Designing a minibinder against an MPN domain-containing protein

The binder covers a helical face of an MPN domain-containing protein from Gammaproteobacteria, where exposed hydrophobic side chains lie beside arginines, and extends onto neighboring loops. All structures and effects here come from a prediction model, with no binding measured.

Target: MCHRLRAAAAAEPTREVCGLIGARDGVAVAHYPITNVAPDASRRYHMDPAAQIGAFRAMRLRGETLAAIYHSHPNGPPRPSPRDLREWAYPAALCLIIGLADGRARLQAWRWTPAGFIAHRLPVLRRA

Starting binder, 77 residues: RERRLRELADRIFARAKRRGISEDLIEAHRDYFEMVMANPQSPRFKQKIEGLAAFLAKQLPDDEEFQALLRQLAEAA

In silico complex, binder last:
């Protein structure tokens, strides 16, 4: 899964990519890339609602749960911005960020809390 | 605002079920609605509710009561 997310971000190095990760039995099993429909996609993301609803439906039909939401920072580190914190709406899911600022794709995982995002160890991406 | 939105959503989803829209499709839209409702301070909150209403409108385009409920949902956001 991590390889796929890094590759997706690297393939679009000037735009924020985004999507959802479905899990079954605590294991990431599905990658749902979602079109970023933000007008300023180089600096923010907005997942296409129809595709997001479609992914929720697919997860229900396949017995999956939402494990993570990911997006990339084409010109930034793999750390949440103040906007990422303000707009987070799924506290049970991990926030995965792929940063491209240093010439290679770096993936970090974050768990939301009311006080902000806390770093989460990458080995957990194979586990919830 | 939140109570009104939830009341309208319940009526919308109940009517969709009565009109034969599949449970898995209704529940996927409900998942999206609940995600949007989890952050009412989002600068895109109204836009997201309006988008949800627009997608639901396509499911029963000739149902005037359903369309009226969706317009009320968009207005309440």
């Amino acid at each position: 899964m991590c390889h796929r997310l890094r590759a997706a971000a690297a393939a679009e190095p000037t735009r924020e990519v985004c999507g959802l990760i479905g899990a079954r039995d605590g294991v990431a099993v599905a990658h749902y890339p979602i079109t970023n429909v933000a007008p300023d996609a180089s600096r923010r993301y907005h997942m296409d609602p129809a595709a997001q609803i479609g992914a929720f439906r697919a997860m229900r039909l396949r017995g999956e749960t939402l494990a993570a939401i990911y997006h990339s920072h084409p010109n930034g580190p793999p750390r949440p911005s103040p906007r990422d914190l303000r707009e987070w709406a799924y506290p049970a899911a991990l926030c995965l960020i792929i940063g491209l600022a240093d010439g290679r794709a770096r993936l970090q995982a974050w768990r939301w809390t009311p006080a902000g995002f806390i770093a989460h160890r990458l080995p957990v991406l194979r586990r919830a | 605002r939140e109570r009104r939105l939830r009341e309208l959503a319940d009526r919308i989803f109940a009517r969709a079920k009565r009109r034969g829209i599949s449970e898995d499709l209704i529940e996927a839209h409900r998942d999206y609605f609940e995600m949007v409702m989890a952050n009412p301070q989002s600068p895109r909150f109204k836009q997201k509710i309006e988008g949800l209403a627009a997608f639901l409108a396509k499911q029963l385009p000739d149902d005037e009561e359903f369309q009226a409920l969706l317009r009320q949902l968009a207005e309440a956001a």

The binder's second helix lies along the target's Pro49 to Leu61, while the following loop and third helix reach toward the target's His46 and Arg86 to Ala89. Each variant mutates the running best, initially the starting design.

The binder is altered by Leu25Phe, replacing a leucine that rests against the target's Arg57. Its predicted grip is loosened sharply. The model cannot place this variant confidently, so there are no new contacts to read, but the rigid ring may fit poorly beside the arginine.

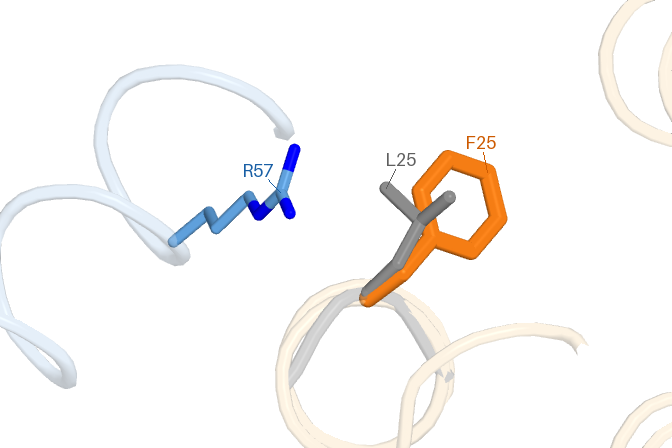
Leu25Phe overlaid on the earlier pose near target Arg57, with the old side chain gray, the new one orange and target residues blue. Dashes in these pictures mark polar contacts in a single prediction; only those that persist from model to model count as bonds in the text.

Ala28Phe enlarges a binder residue nestled against the target's Ile53, Phe56 and Arg57. In comparison to the running best, it shows a large loss of predicted affinity. No reliable pose emerges, and a ring in place of a methyl probably pushes the helices apart.

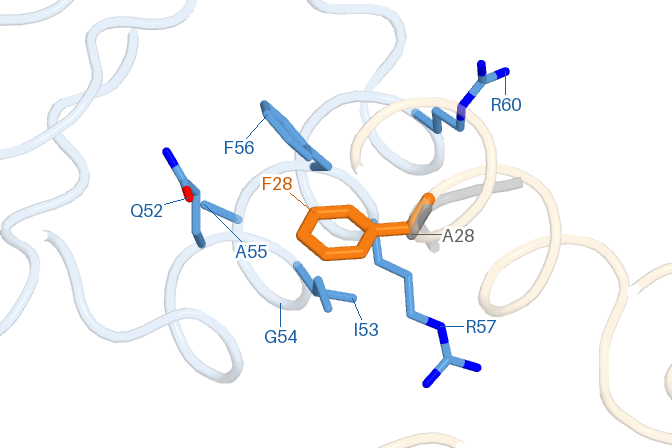
Ala28Phe overlaid on the earlier pose, with target Ile53, Phe56 and Arg57.

Asp31Asn changes a binder aspartate that touches the target's Phe56 and forms a salt bridge with its Arg60. The expected effect on affinity is strongly detrimental. The binding pose becomes uncertain. Since asparagine is nearly the same shape, the missing charge is the likely cause.

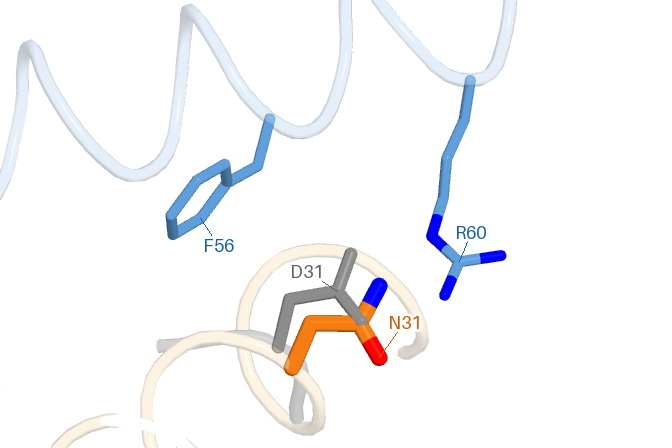
Asp31Asn overlaid on the earlier pose, with target Phe56 and Arg60.

Ala28Gln puts a flexible polar side chain where the binder's alanine meets the target's Ile53, Phe56 and Arg57. Judged against the running best, its modelled hold is far looser, again without a trustworthy pose. Both an aromatic and a polar replacement fare badly, which suggests a size limit.

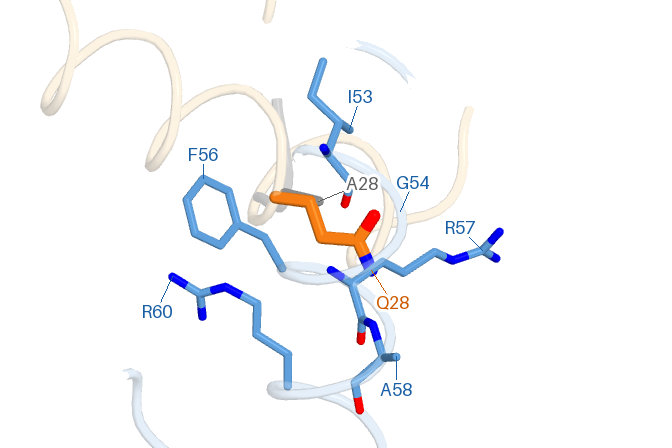
Ala28Gln overlaid on the earlier pose, with target Ile53, Phe56 and Arg57.

Tyr32Ile replaces a binder ring that spans the target's Pro49, Gln52, Ile53 and Phe56. Computationally, this variant binds much less favorably than the running best. Its placement is unresolved, but a short, branched side chain presumably cannot cover the same broad patch.

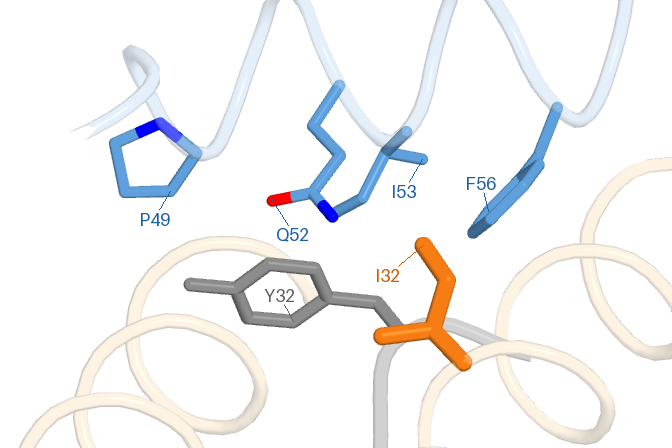
Tyr32Ile with target Pro49, Gln52, Ile53 and Phe56.

Ala38Ile adds bulk at the end of the binder's second helix, where alanine touches the target's Ala89. Predicted recognition of the target is poorer, and the model settles on no dependable pose. Branching so close to the backbone may be awkward at this helix end.

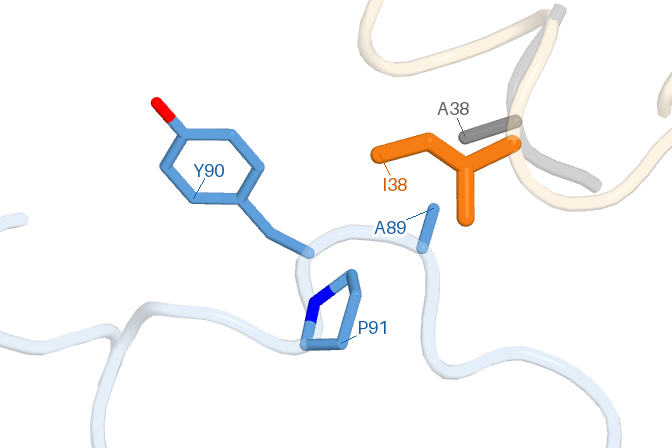
Ala38Ile with target Ala89, Tyr90 and Pro91.

Ile26Thr alters a second-helix residue of the binder that has no steady contact with the target. The predicted grip is tightened. Threonine makes no lasting contact either, so the interface does not explain the gain. Ile26Thr is carried forward.

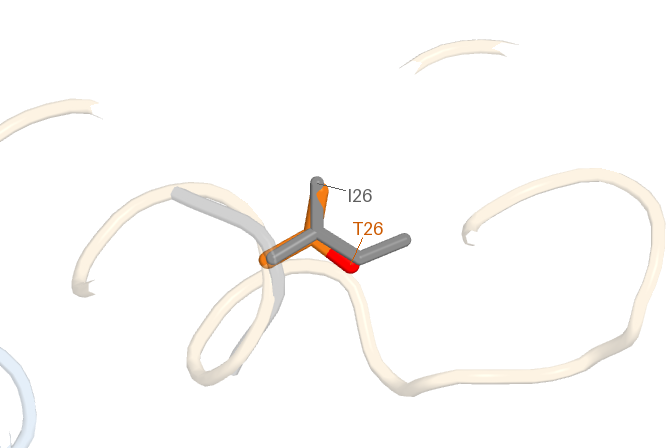
Ile26Thr, with no target residue close enough to be drawn.

Asn39Lys changes a binder loop residue that hydrogen bonds to the backbone of the target's Arg86 and Trp88 and leans on its Ala89. Compared with the running best, the variant loses predicted affinity. Lysine lies against the target's Glu87, Trp88 and Ala89 and keeps the bond to Trp88, but loses the one to Arg86. Asparagine's compact amide seems better suited to bridging this stretch of backbone.

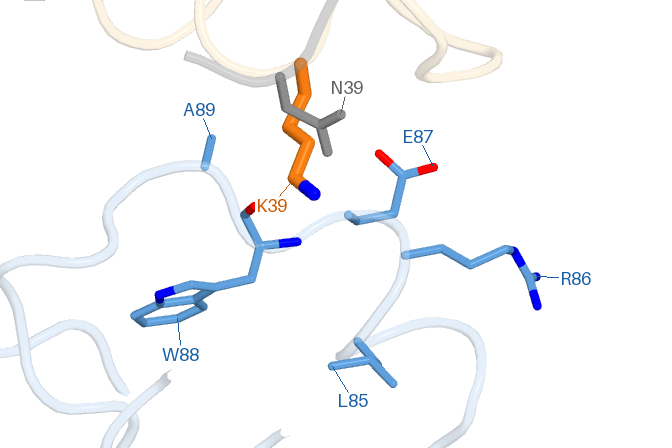
Asn39Lys with target Arg86, Glu87, Trp88 and Ala89.

Leu25Glu puts an acid where the binder's leucine touches the target's Arg57. The computed effect on affinity is severely detrimental. Glutamate does form a salt bridge with Arg57, but the binder's Asp24 loses both its bridge and its packing there. The two acids apparently compete for the arginine, and leucine's nonpolar contact is given up as well.

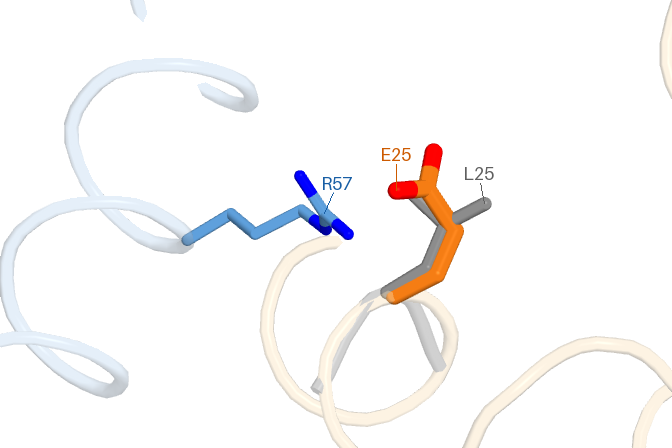
Leu25Glu with target Arg57.

Asp24Tyr replaces that binder aspartate, which pairs with the target's Arg57 and touches its Leu61. The variant's predicted hold is much looser than the running best's. No convincing pose is found. Tyrosine cannot supply the charge, and its bulk may add to the problem.

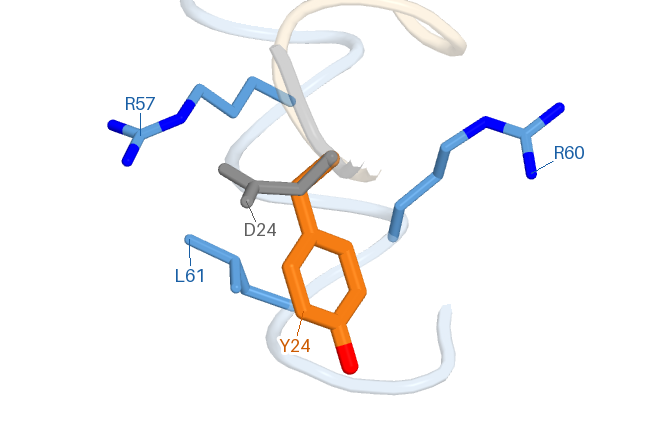
Asp24Tyr with target Arg57, Arg60 and Leu61.

Leu25Ala trims the binder side chain lying against the target's Arg57. Computationally, it binds less favorably than the running best, though the drop is milder than with phenylalanine or glutamate. Alanine still reaches Arg57, presumably with less surface. Together, these variants point to a medium-sized aliphatic side chain here.

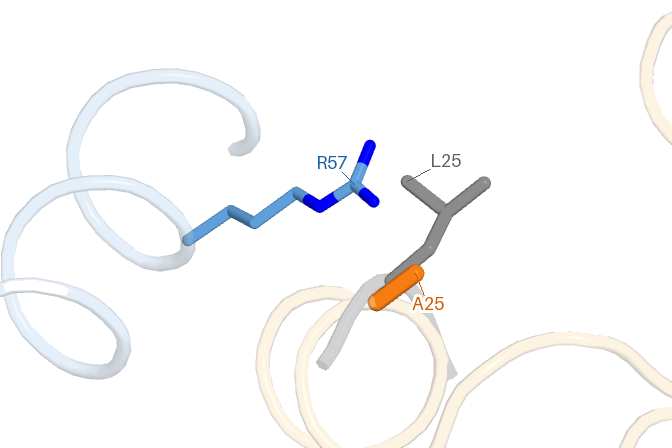
Leu25Ala with target Arg57.

Arg44Ser changes a binder loop arginine that sits close to a like charge, the target's own Arg44. Predicted recognition is far better. The new serine and the binder's Ser42 both hydrogen bond to the target's Glu87. The binder's Pro43 gains contact with target Arg86, and its Gln47 with target His46, while its Ala38 slips away from target Ala89. Removing the repulsion probably lets the loop settle around the glutamate. Arg44Ser joins Ile26Thr in the running best.

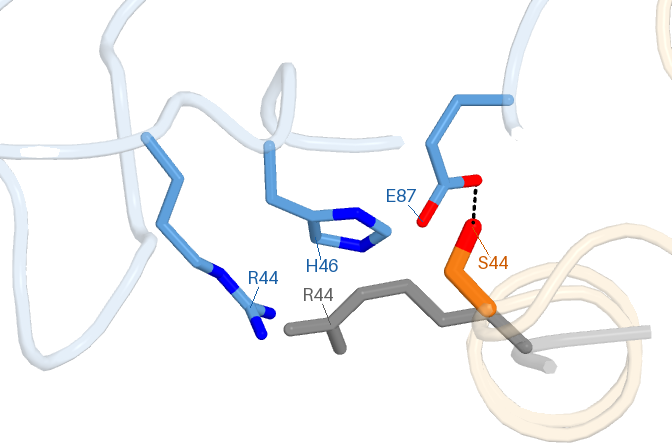
Arg44Ser with target Arg44, His46 and Glu87.

The binder is next altered by Ala38Arg, at an alanine that now only grazes the target's Ala89. Its modelled grip stays about as it was, and the mutation is not kept. Arginine reaches the target's Pro91 to no evident benefit. It may be tolerated where isoleucine was not because it is unbranched near the backbone, although the adjoining loop has also changed since then.

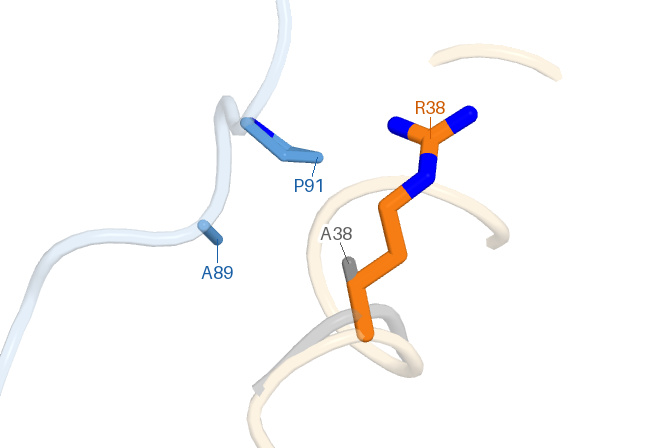
Ala38Arg with target Ala89 and Pro91.

Phe55Arg swaps a ring on the binder's third helix that now rests on the target's Ala50 and Ile53. In comparison to the running best, there is essentially no change in predicted affinity. Arginine touches the same residues, so its aliphatic stem can probably stand in for the ring. Phenylalanine stays.

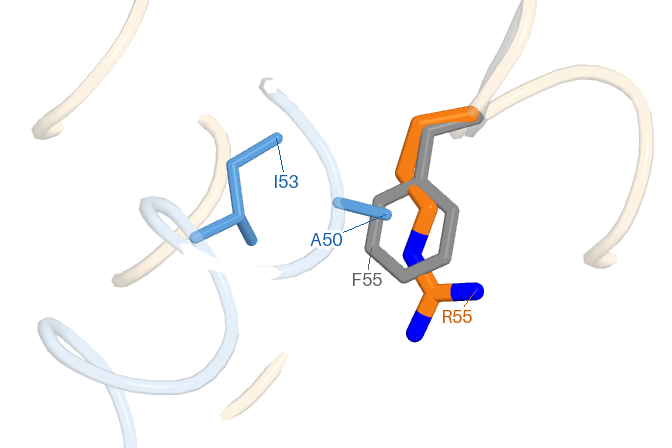
Phe55Arg with target Ala50 and Ile53.

His29Ser shrinks a second-helix residue of the binder that presses on the target's Ile53. The expected effect on affinity is beneficial. Serine only just brushes Ile53, so added contact is not the explanation, though removing a bulky polar ring may ease the fit. His29Ser is carried forward.

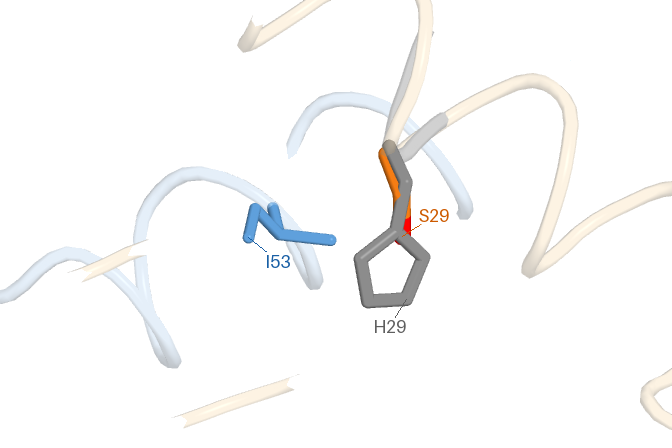
His29Ser with target Ile53.

Ser44Gln lengthens the binder serine that hydrogen bonds to the target's Glu87. Judged against the running best, the modelled hold is looser. Glutamine touches the target's His46 and Glu87 but bonds to the backbone of its Tyr45 instead. The binder's Lys48 loses a salt bridge with Glu87, and a new hydrogen bond from binder Ser22 to target Arg57 does not compensate. The longer side chain likely disturbs the arrangement around the glutamate, so serine stays.

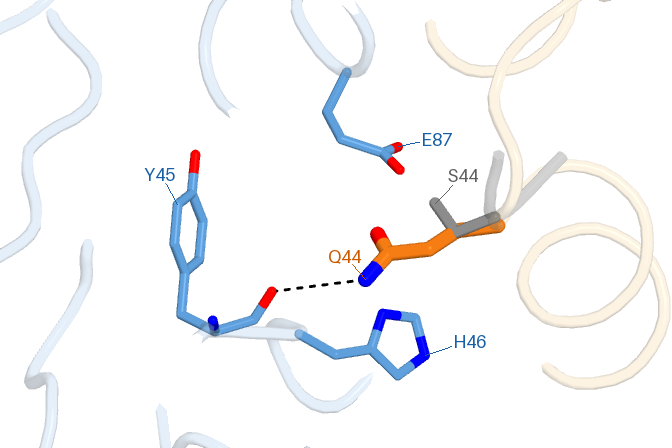
Ser44Gln with target Tyr45, His46 and Glu87.

The best design overall is Ile26Thr+His29Ser+Arg44Ser. It has a confidently modelled interface and is predicted to bind far better than the starting design.

Final binder: RERRLRELADRIFARAKRRGISEDLTEASRDYFEMVMANPQSPSFKQKIEGLAAFLAKQLPDDEEFQALLRQLAEAA

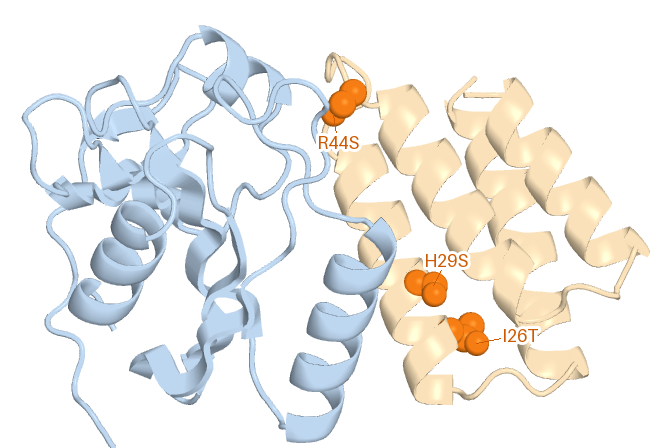
The final complex, with the target pale blue, the binder pale orange and the side chains that differ from the start as orange spheres.

Along this target's helical face, the predictions favor acids at binder positions 24 and 31, paired with the target's Arg57 and Arg60, with binder Glu27 also bridging to Arg60. Between them they favor leucine at 25 and a tiny side chain at 28, followed by a broad aromatic ring at 32 over the target's Pro49, Gln52, Ile53 and Phe56. Serine is preferred at 29 and, for unclear reasons, threonine at 26.

In the binder's loop, they favor asparagine at 39 for the target's backbone and a short, neutral hydrogen bond donor at 44, which joins Ser42 and Lys48 around the target's Glu87. Binder positions 38 and 55 accept arginine without gain. The changes predicted to be worth avoiding are bulk at 28, loss of the acid at 24 or 31, a ring or competing acid at 25, isoleucine at 32 or 38, and a long or positive side chain facing the target's Arg44.